Antibody variants against the bacterial acetolactate synthase small subunit

Target, the acetolactate synthase small subunit: MNQYQLSVNAHYRPEILERILRVVRHRGFRVNAMTMGQPAEADAISIEMTVSSLRSVELLSVQLTKLMDVTSVQVK

Starting antibody Fv (each chain numbered sequentially, with heavy residues marked H:, light residues L: and target residues unprefixed): VH: QITLKESGPTLVKPTQTLTLTCTVSGFSLTRWGVHWIRQPPGKALEWLGVIKNKGQKYYNAAFMSRLTITKDNSKNQVVLTMNNMDPVDTATYYCARRGSGTTALGYWGQGTLVTVSS VL: DIQMTQSPSSLSASVGDRVTITCKASQDIEDDLAWYQQKPGKAPKLLIYDATNLETGVPDRFSGSGYGTDFTFTISSLQPEDIATYFCQQLLLAPMTFGQGTKLEIK

Predicted structure:
């Protein structure tokens, strides 16, 4: 079981947090910790997550990038 | 006020590399990504890829082996490069931007027809 | 990839008729669907975003409905200027695939 840090940036829409978390869960990752930056403007959100899984985090990163509101994903 | 305009060669020989430039106005490439879409004559639209505002890219798997999208934020330019062109790649090529509250493509360039033939 | 199946491929109707076009997504896309109008030689024009929302400046005879996988586009009273090809597009996941289009003609 490996643990990873993800930084996810997105355009803000009311549903984007739920969509990000649904992708993480569907890909078999456990969220161990999460912080969300409050939008300084209505259009942006920043999410820092600690996740764990036996699966490839690079594949999770690709799946998150497929969400059209997600602007960047970084594995730290 | 928001405009996108495609430019580049209109005729390309098979095996050559296509380079198209999308010049944007009325918005910043540091704020908004740009999509590339093509339409073969009389056929459906095909989504090619996107370069997102922070520089991450996503390409349609059908084209990813020969497709590159790059940008220069200061020049307001997004560049499509497609290697190894074939007559089936004959299409009108568009660049487009999403709306502010939706991922729907609200702003389109006029398109440029690229013909691939000997 | 999410496949978008659009029906019918072509449609002929009279001015004043109610016209209905459908799109089916191969997986749940919630309300992330757009409808576009394209006239010959022109770029697509966005009509409806997020399944039901009318883009600014689009006449209210155009409407959209649906959620999940099944979506409907309606023209309540067909006008002569509505001759075009209509496309749906899913907006949730890259690649942002399009339906194959519906060519609308007036009798």

All structures and binding outcomes here are computed predictions, and none has been measured.

Problem 1. Is tyrosine in place of H:Gln56 likely to make the binder stickier toward the target?

Solution. No, it is predicted to be less sticky. Glutamine rests against Ser72 and hydrogen-bonds to the backbone of Val73 in a target strand. The variant cannot be placed reliably, so a poor fit for the ring is only an inference. The starting design remains the template, meaning the best design so far.

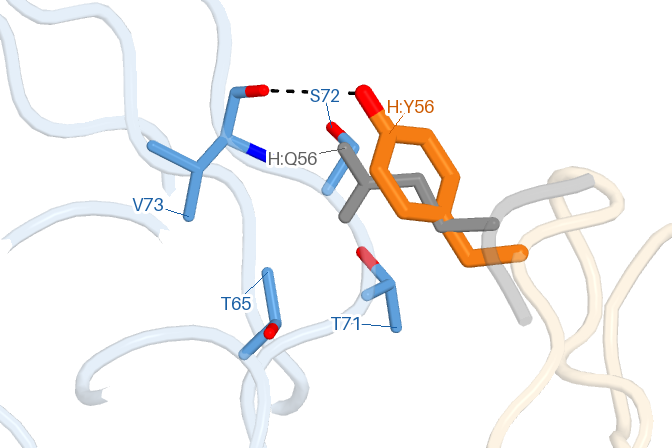
Tyrosine (orange) in place of H:Gln56 (gray), with target residues Thr65, Thr71, Ser72 and Val73 in blue. Throughout, dashed lines are the polar contacts of just the one model drawn; a bond that most other predictions lack is treated as absent in the text.

Problem 2. Does phenylalanine in place of L:Leu92 reduce the binder's predicted affinity?

Solution. No, it leaves it about as is, and leucine stays. Both side chains lie against Arg19, although leucine's backbone hydrogen bond with Met68 is absent in the variant. The ring seems to offer no net advantage.

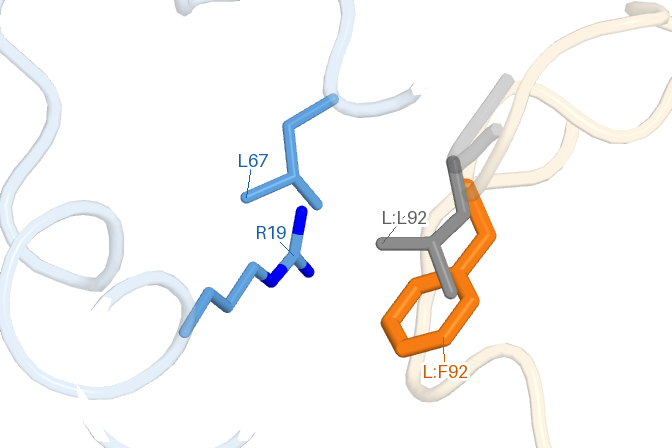
Phenylalanine in place of L:Leu92, with Arg19 and Leu67.

Problem 3. With serine in place of H:Arg31, does the binder retain less predicted affinity than the template?

Solution. No, it retains about the same. The salt bridge to Asp43 goes, and serine only grazes His11 and Ala42. Other contacts may compensate, since H:Trp32 now meets Ala42 and H:Ser100 hydrogen-bonds to Asp43. The template keeps arginine.

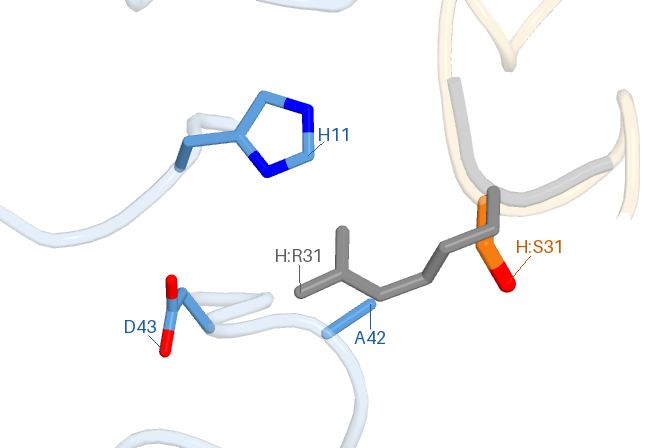
Serine in place of H:Arg31, with His11, Ala42 and Asp43.

Problem 4. Is glutamate in place of H:Gly101 likely to make the binder stickier?

Solution. No, weaker binding is predicted, and glycine stays. Glycine, in the third heavy-chain binding loop, just brushes Arg13. The loop may need its smallness or flexibility, but the variant's modelled structure is too uncertain to tell.

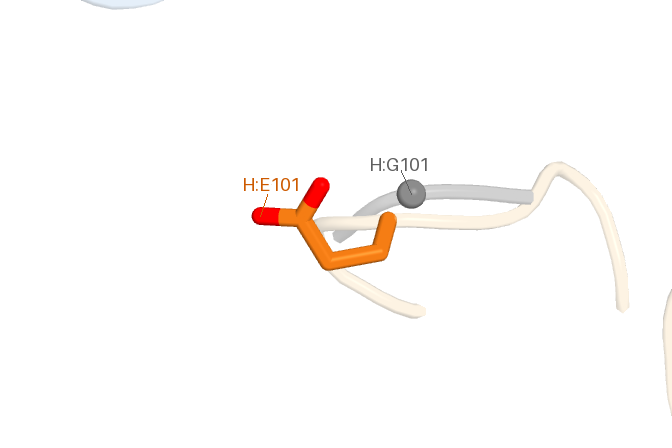
Glutamate in place of H:Gly101, with no target residue near enough to draw.

Problem 5. Does glutamate in place of H:Arg31 reduce predicted affinity?

Solution. Yes, it reduces it sharply, and the swap is dropped. No dependable binding geometry emerges, but an acid would plausibly repel Asp43, arginine's former partner. Since serine is tolerated, adding negative charge appears to matter more than losing the salt bridge.

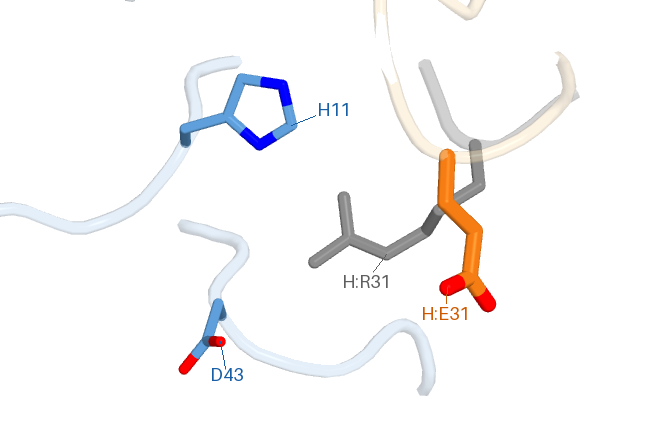
Glutamate in place of H:Arg31, with His11 and Asp43.

Problem 6. With tyrosine in place of H:Asn53, is the binder expected to retain less affinity than the template?

Solution. Yes, it is expected to retain less, so asparagine stays. Asparagine sits against Thr71. A large ring may not fit there, though the variant's position on the target is unresolved.

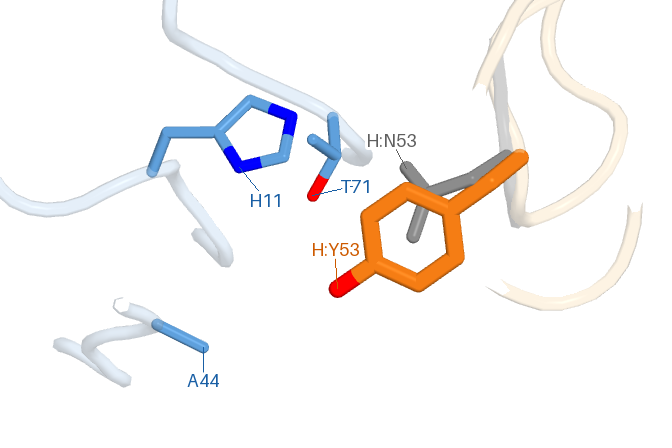
Tyrosine in place of H:Asn53, with His11, Ala44 and Thr71.

Problem 7. Is lysine in place of L:Asp31 likely to make the binder stickier?

Solution. Yes, it is predicted to be stickier. Aspartate, in the first light-chain binding loop, sits near the similarly charged Glu15 on a target helix. Lysine forms a salt bridge with that glutamate, and H:Gln56 gains packing against Val73. Relief of repulsion probably contributes, and this variant becomes the template.

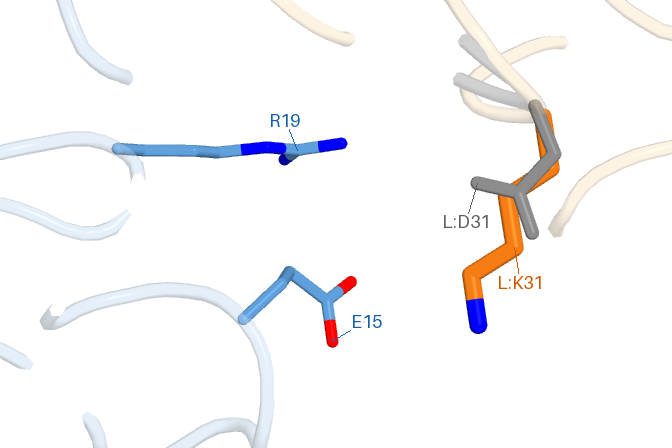
Lysine in place of L:Asp31, with Glu15 and Arg19.

Problem 8. Does isoleucine in place of H:Asn53 reduce computed affinity?

Solution. Yes, it reduces it, and the template stands. Isoleucine still touches Thr71, but H:Trp32 loses His11 and H:Lys54 loses Thr71, while a like-charge pairing of H:Arg98 with Arg13 also disappears. Together with the tyrosine round, this suggests that the position prefers a compact polar side chain.

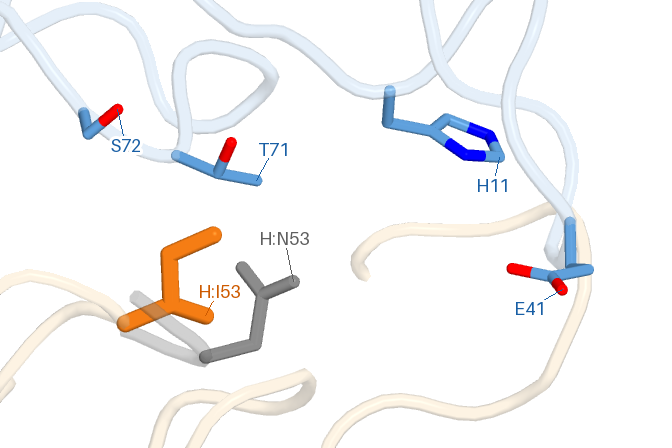
Isoleucine in place of H:Asn53, with His11, Glu41, Thr71 and Ser72.

Problem 9. With tyrosine in place of H:Lys52, does the binder retain less predicted affinity than the template?

Solution. No, it holds more. Lysine hydrogen-bonds to the backbones of Thr65, Leu67 and Val70 and leans on Thr71, whereas tyrosine keeps only the Thr71 contact. Elsewhere, H:Arg31 gains a salt bridge to Glu41, H:Trp32 shifts from His11 to Ala42, and H:Tyr58 reaches Thr65, while H:Asn53 and H:Lys54 leave Thr71. The benefit may come from this rearrangement, or from no longer burying a charge. The swap is carried forward.

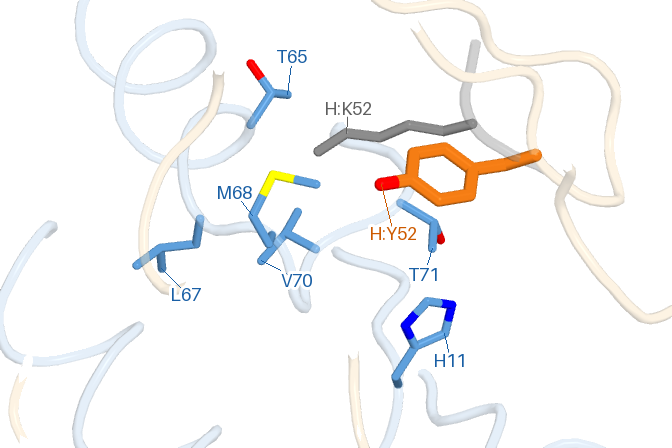
Tyrosine in place of H:Lys52, with target residues including Thr65, Leu67, Val70 and Thr71.

Problem 10. Is tyrosine in place of L:Leu93 likely to make the binder stickier?

Solution. No, predicted binding is essentially unchanged. Leucine touches Lys66 and Leu67, and tyrosine only Leu67, while H:Thr103 trades packing against Asp69 for a hydrogen bond to it. The extra bulk seems to add little, and leucine stays.

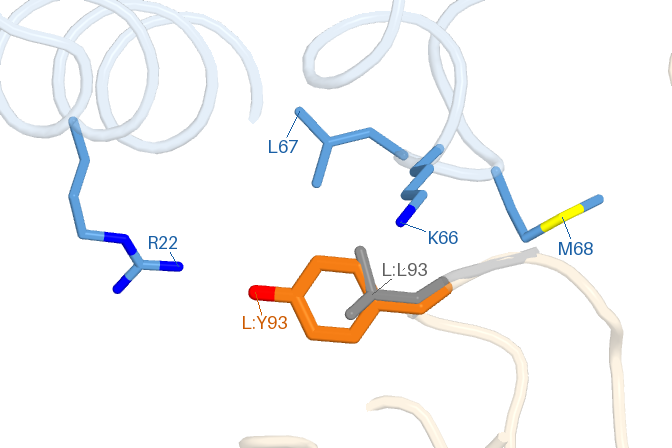
Tyrosine in place of L:Leu93, with Arg22, Lys66, Leu67 and Met68.

Problem 11. Does glutamine in place of L:Lys31 reduce predicted affinity?

Solution. No, it leaves it much as is. Lysine pairs with Glu15 but lies near the positive Arg13. Neutral glutamine hydrogen-bonds to Glu15, while H:Arg98 loses a hydrogen bond to His11. The gain in round 7 thus seems to owe more to removing aspartate than to adding positive charge. Lysine stays.

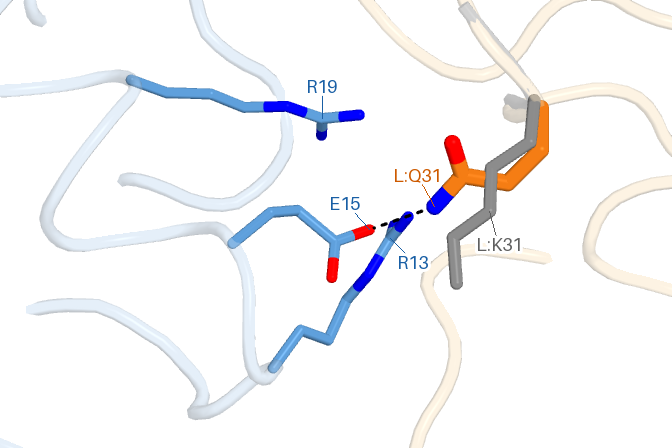
Glutamine in place of L:Lys31, with Arg13, Glu15 and Arg19.

Problem 12. With aspartate in place of H:Thr103, does the binder retain less computed affinity than the template?

Solution. Yes, it retains far less, so threonine stays. Threonine nestles against Met68 and Asp69. Aspartate keeps the Met68 contact and hydrogen-bonds to His11, but brings negative charge next to Asp69. Repulsion and the cost of stripping water from an acid probably outweigh the new bond.

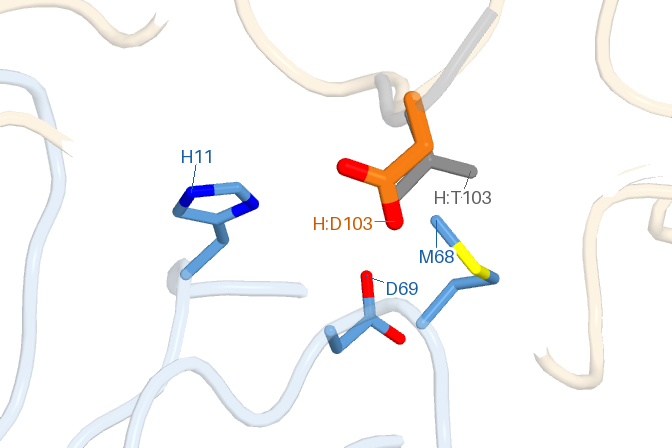
Aspartate in place of H:Thr103, with His11, Met68 and Asp69.

Problem 13. Is histidine in place of H:Tyr58 likely to make the binder stickier?

Solution. No, binding is expected to stay about the same. Packing against Thr65 gives way to a hydrogen bond with its backbone, and L:Lys31 no longer sits close to Arg13. The exchange appears even, and tyrosine stays.

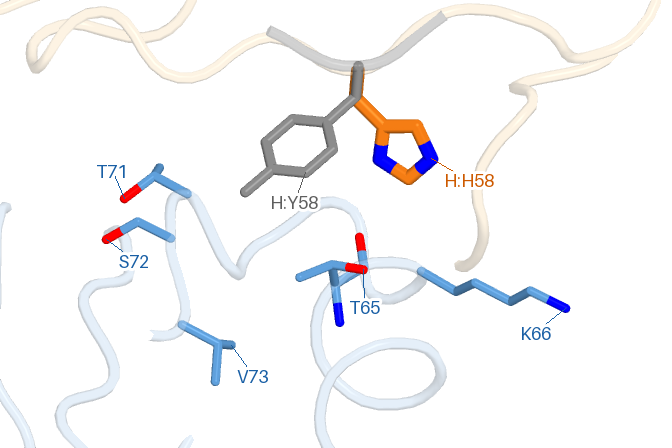
Histidine in place of H:Tyr58, with target residues including Thr65 and Lys66.

Problem 14. Does serine in place of L:Leu91 reduce predicted affinity?

Solution. No, it raises it, and the swap joins the template. Either residue only skims Met68, so direct contacts do not explain the gain. The effect may be indirect: H:Trp32 regains His11, and H:Arg98 recovers a salt bridge with Asp69, though it also approaches Arg13. Meanwhile, H:Arg98 loses hydrogen bonds to His11 and the Ala42 backbone, and the H:Gly101 backbone loses one to Asp43.

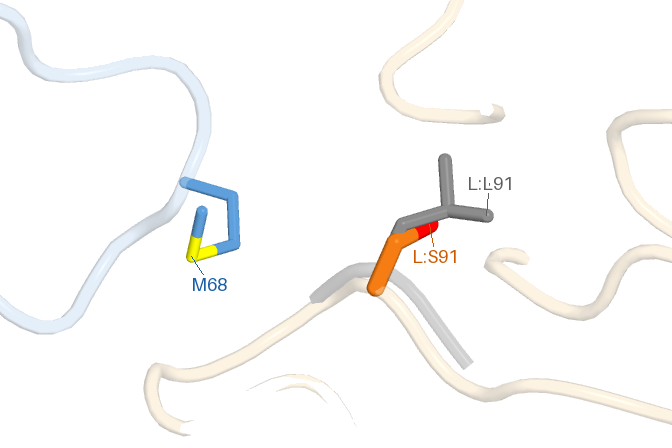
Serine in place of L:Leu91, with Met68.

Problem 15. With asparagine in place of H:Ser100, does the binder retain less predicted affinity than the template?

Solution. No, it retains about the same. Serine hydrogen-bonds to Asp43, whereas asparagine finds no lasting partner on the target, suggesting that this bond contributes little. Serine stays.

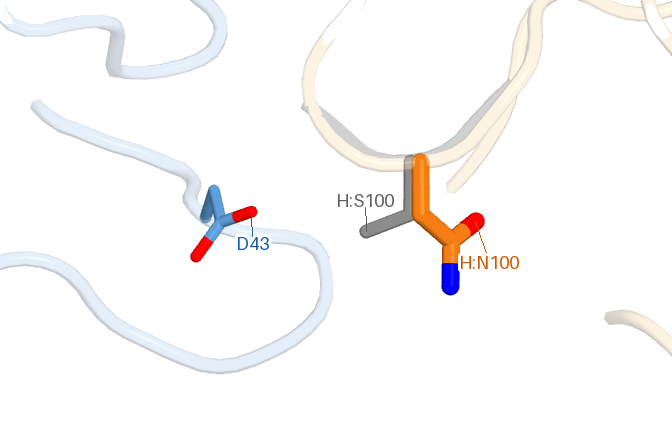
Asparagine in place of H:Ser100, with Asp43.

The best design overall comes from round 14 and carries L:Lys31, H:Tyr52 and L:Ser91. It is predicted to bind far better than the start, with a confidently modelled interface.

Its sequence: VH: QITLKESGPTLVKPTQTLTLTCTVSGFSLTRWGVHWIRQPPGKALEWLGVIYNKGQKYYNAAFMSRLTITKDNSKNQVVLTMNNMDPVDTATYYCARRGSGTTALGYWGQGTLVTVSS VL: DIQMTQSPSSLSASVGDRVTITCKASQDIEKDLAWYQQKPGKAPKLLIYDATNLETGVPDRFSGSGYGTDFTFTISSLQPEDIATYFCQQSLLAPMTFGQGTKLEIK

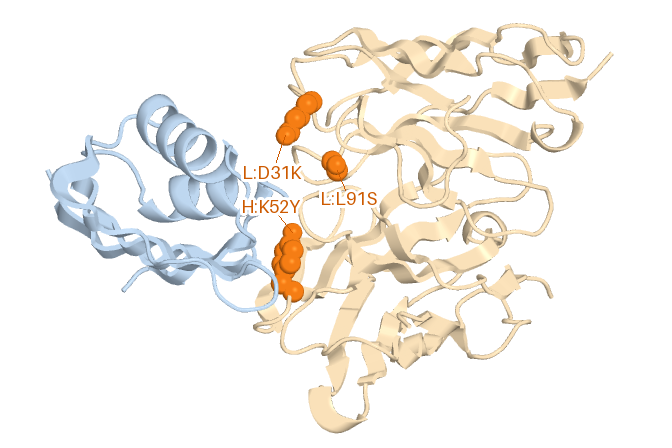
The whole final complex, with the target pale blue, the binder pale orange and side chains that differ from the start as orange spheres.

The predictions favor a binder that covers the target from Thr65 to Val73. Aromatic H:Tyr52 meets Thr71, H:Tyr58 meets Thr65 and Lys66, and polar H:Gln56 bonds to the Val73 backbone. Hydrophobic L:Leu93 and L:Met96, with neutral H:Thr103, cover Leu67 and Met68, while L:Leu92 and L:Ala94 supply backbone hydrogen bonds. Nearby, H:Trp32 lies against His11 and Ala42.

They also favor charges matched locally. Acidic L:Glu30, L:Asp32 and L:Asp50 engage the Arg13 and Arg19 patch, and H:Arg98 pairs with Asp69, although no round tests these positions. Facing Glu15, L:31 does better with lysine or glutamine than with aspartate.

Finally, the predictions favor small residues: serine at L:91, glycine at H:101 and asparagine at H:53. They disfavor tyrosine at H:56, tyrosine or isoleucine at H:53, and above all an acid at H:31 or H:103, where the target presents acids of its own.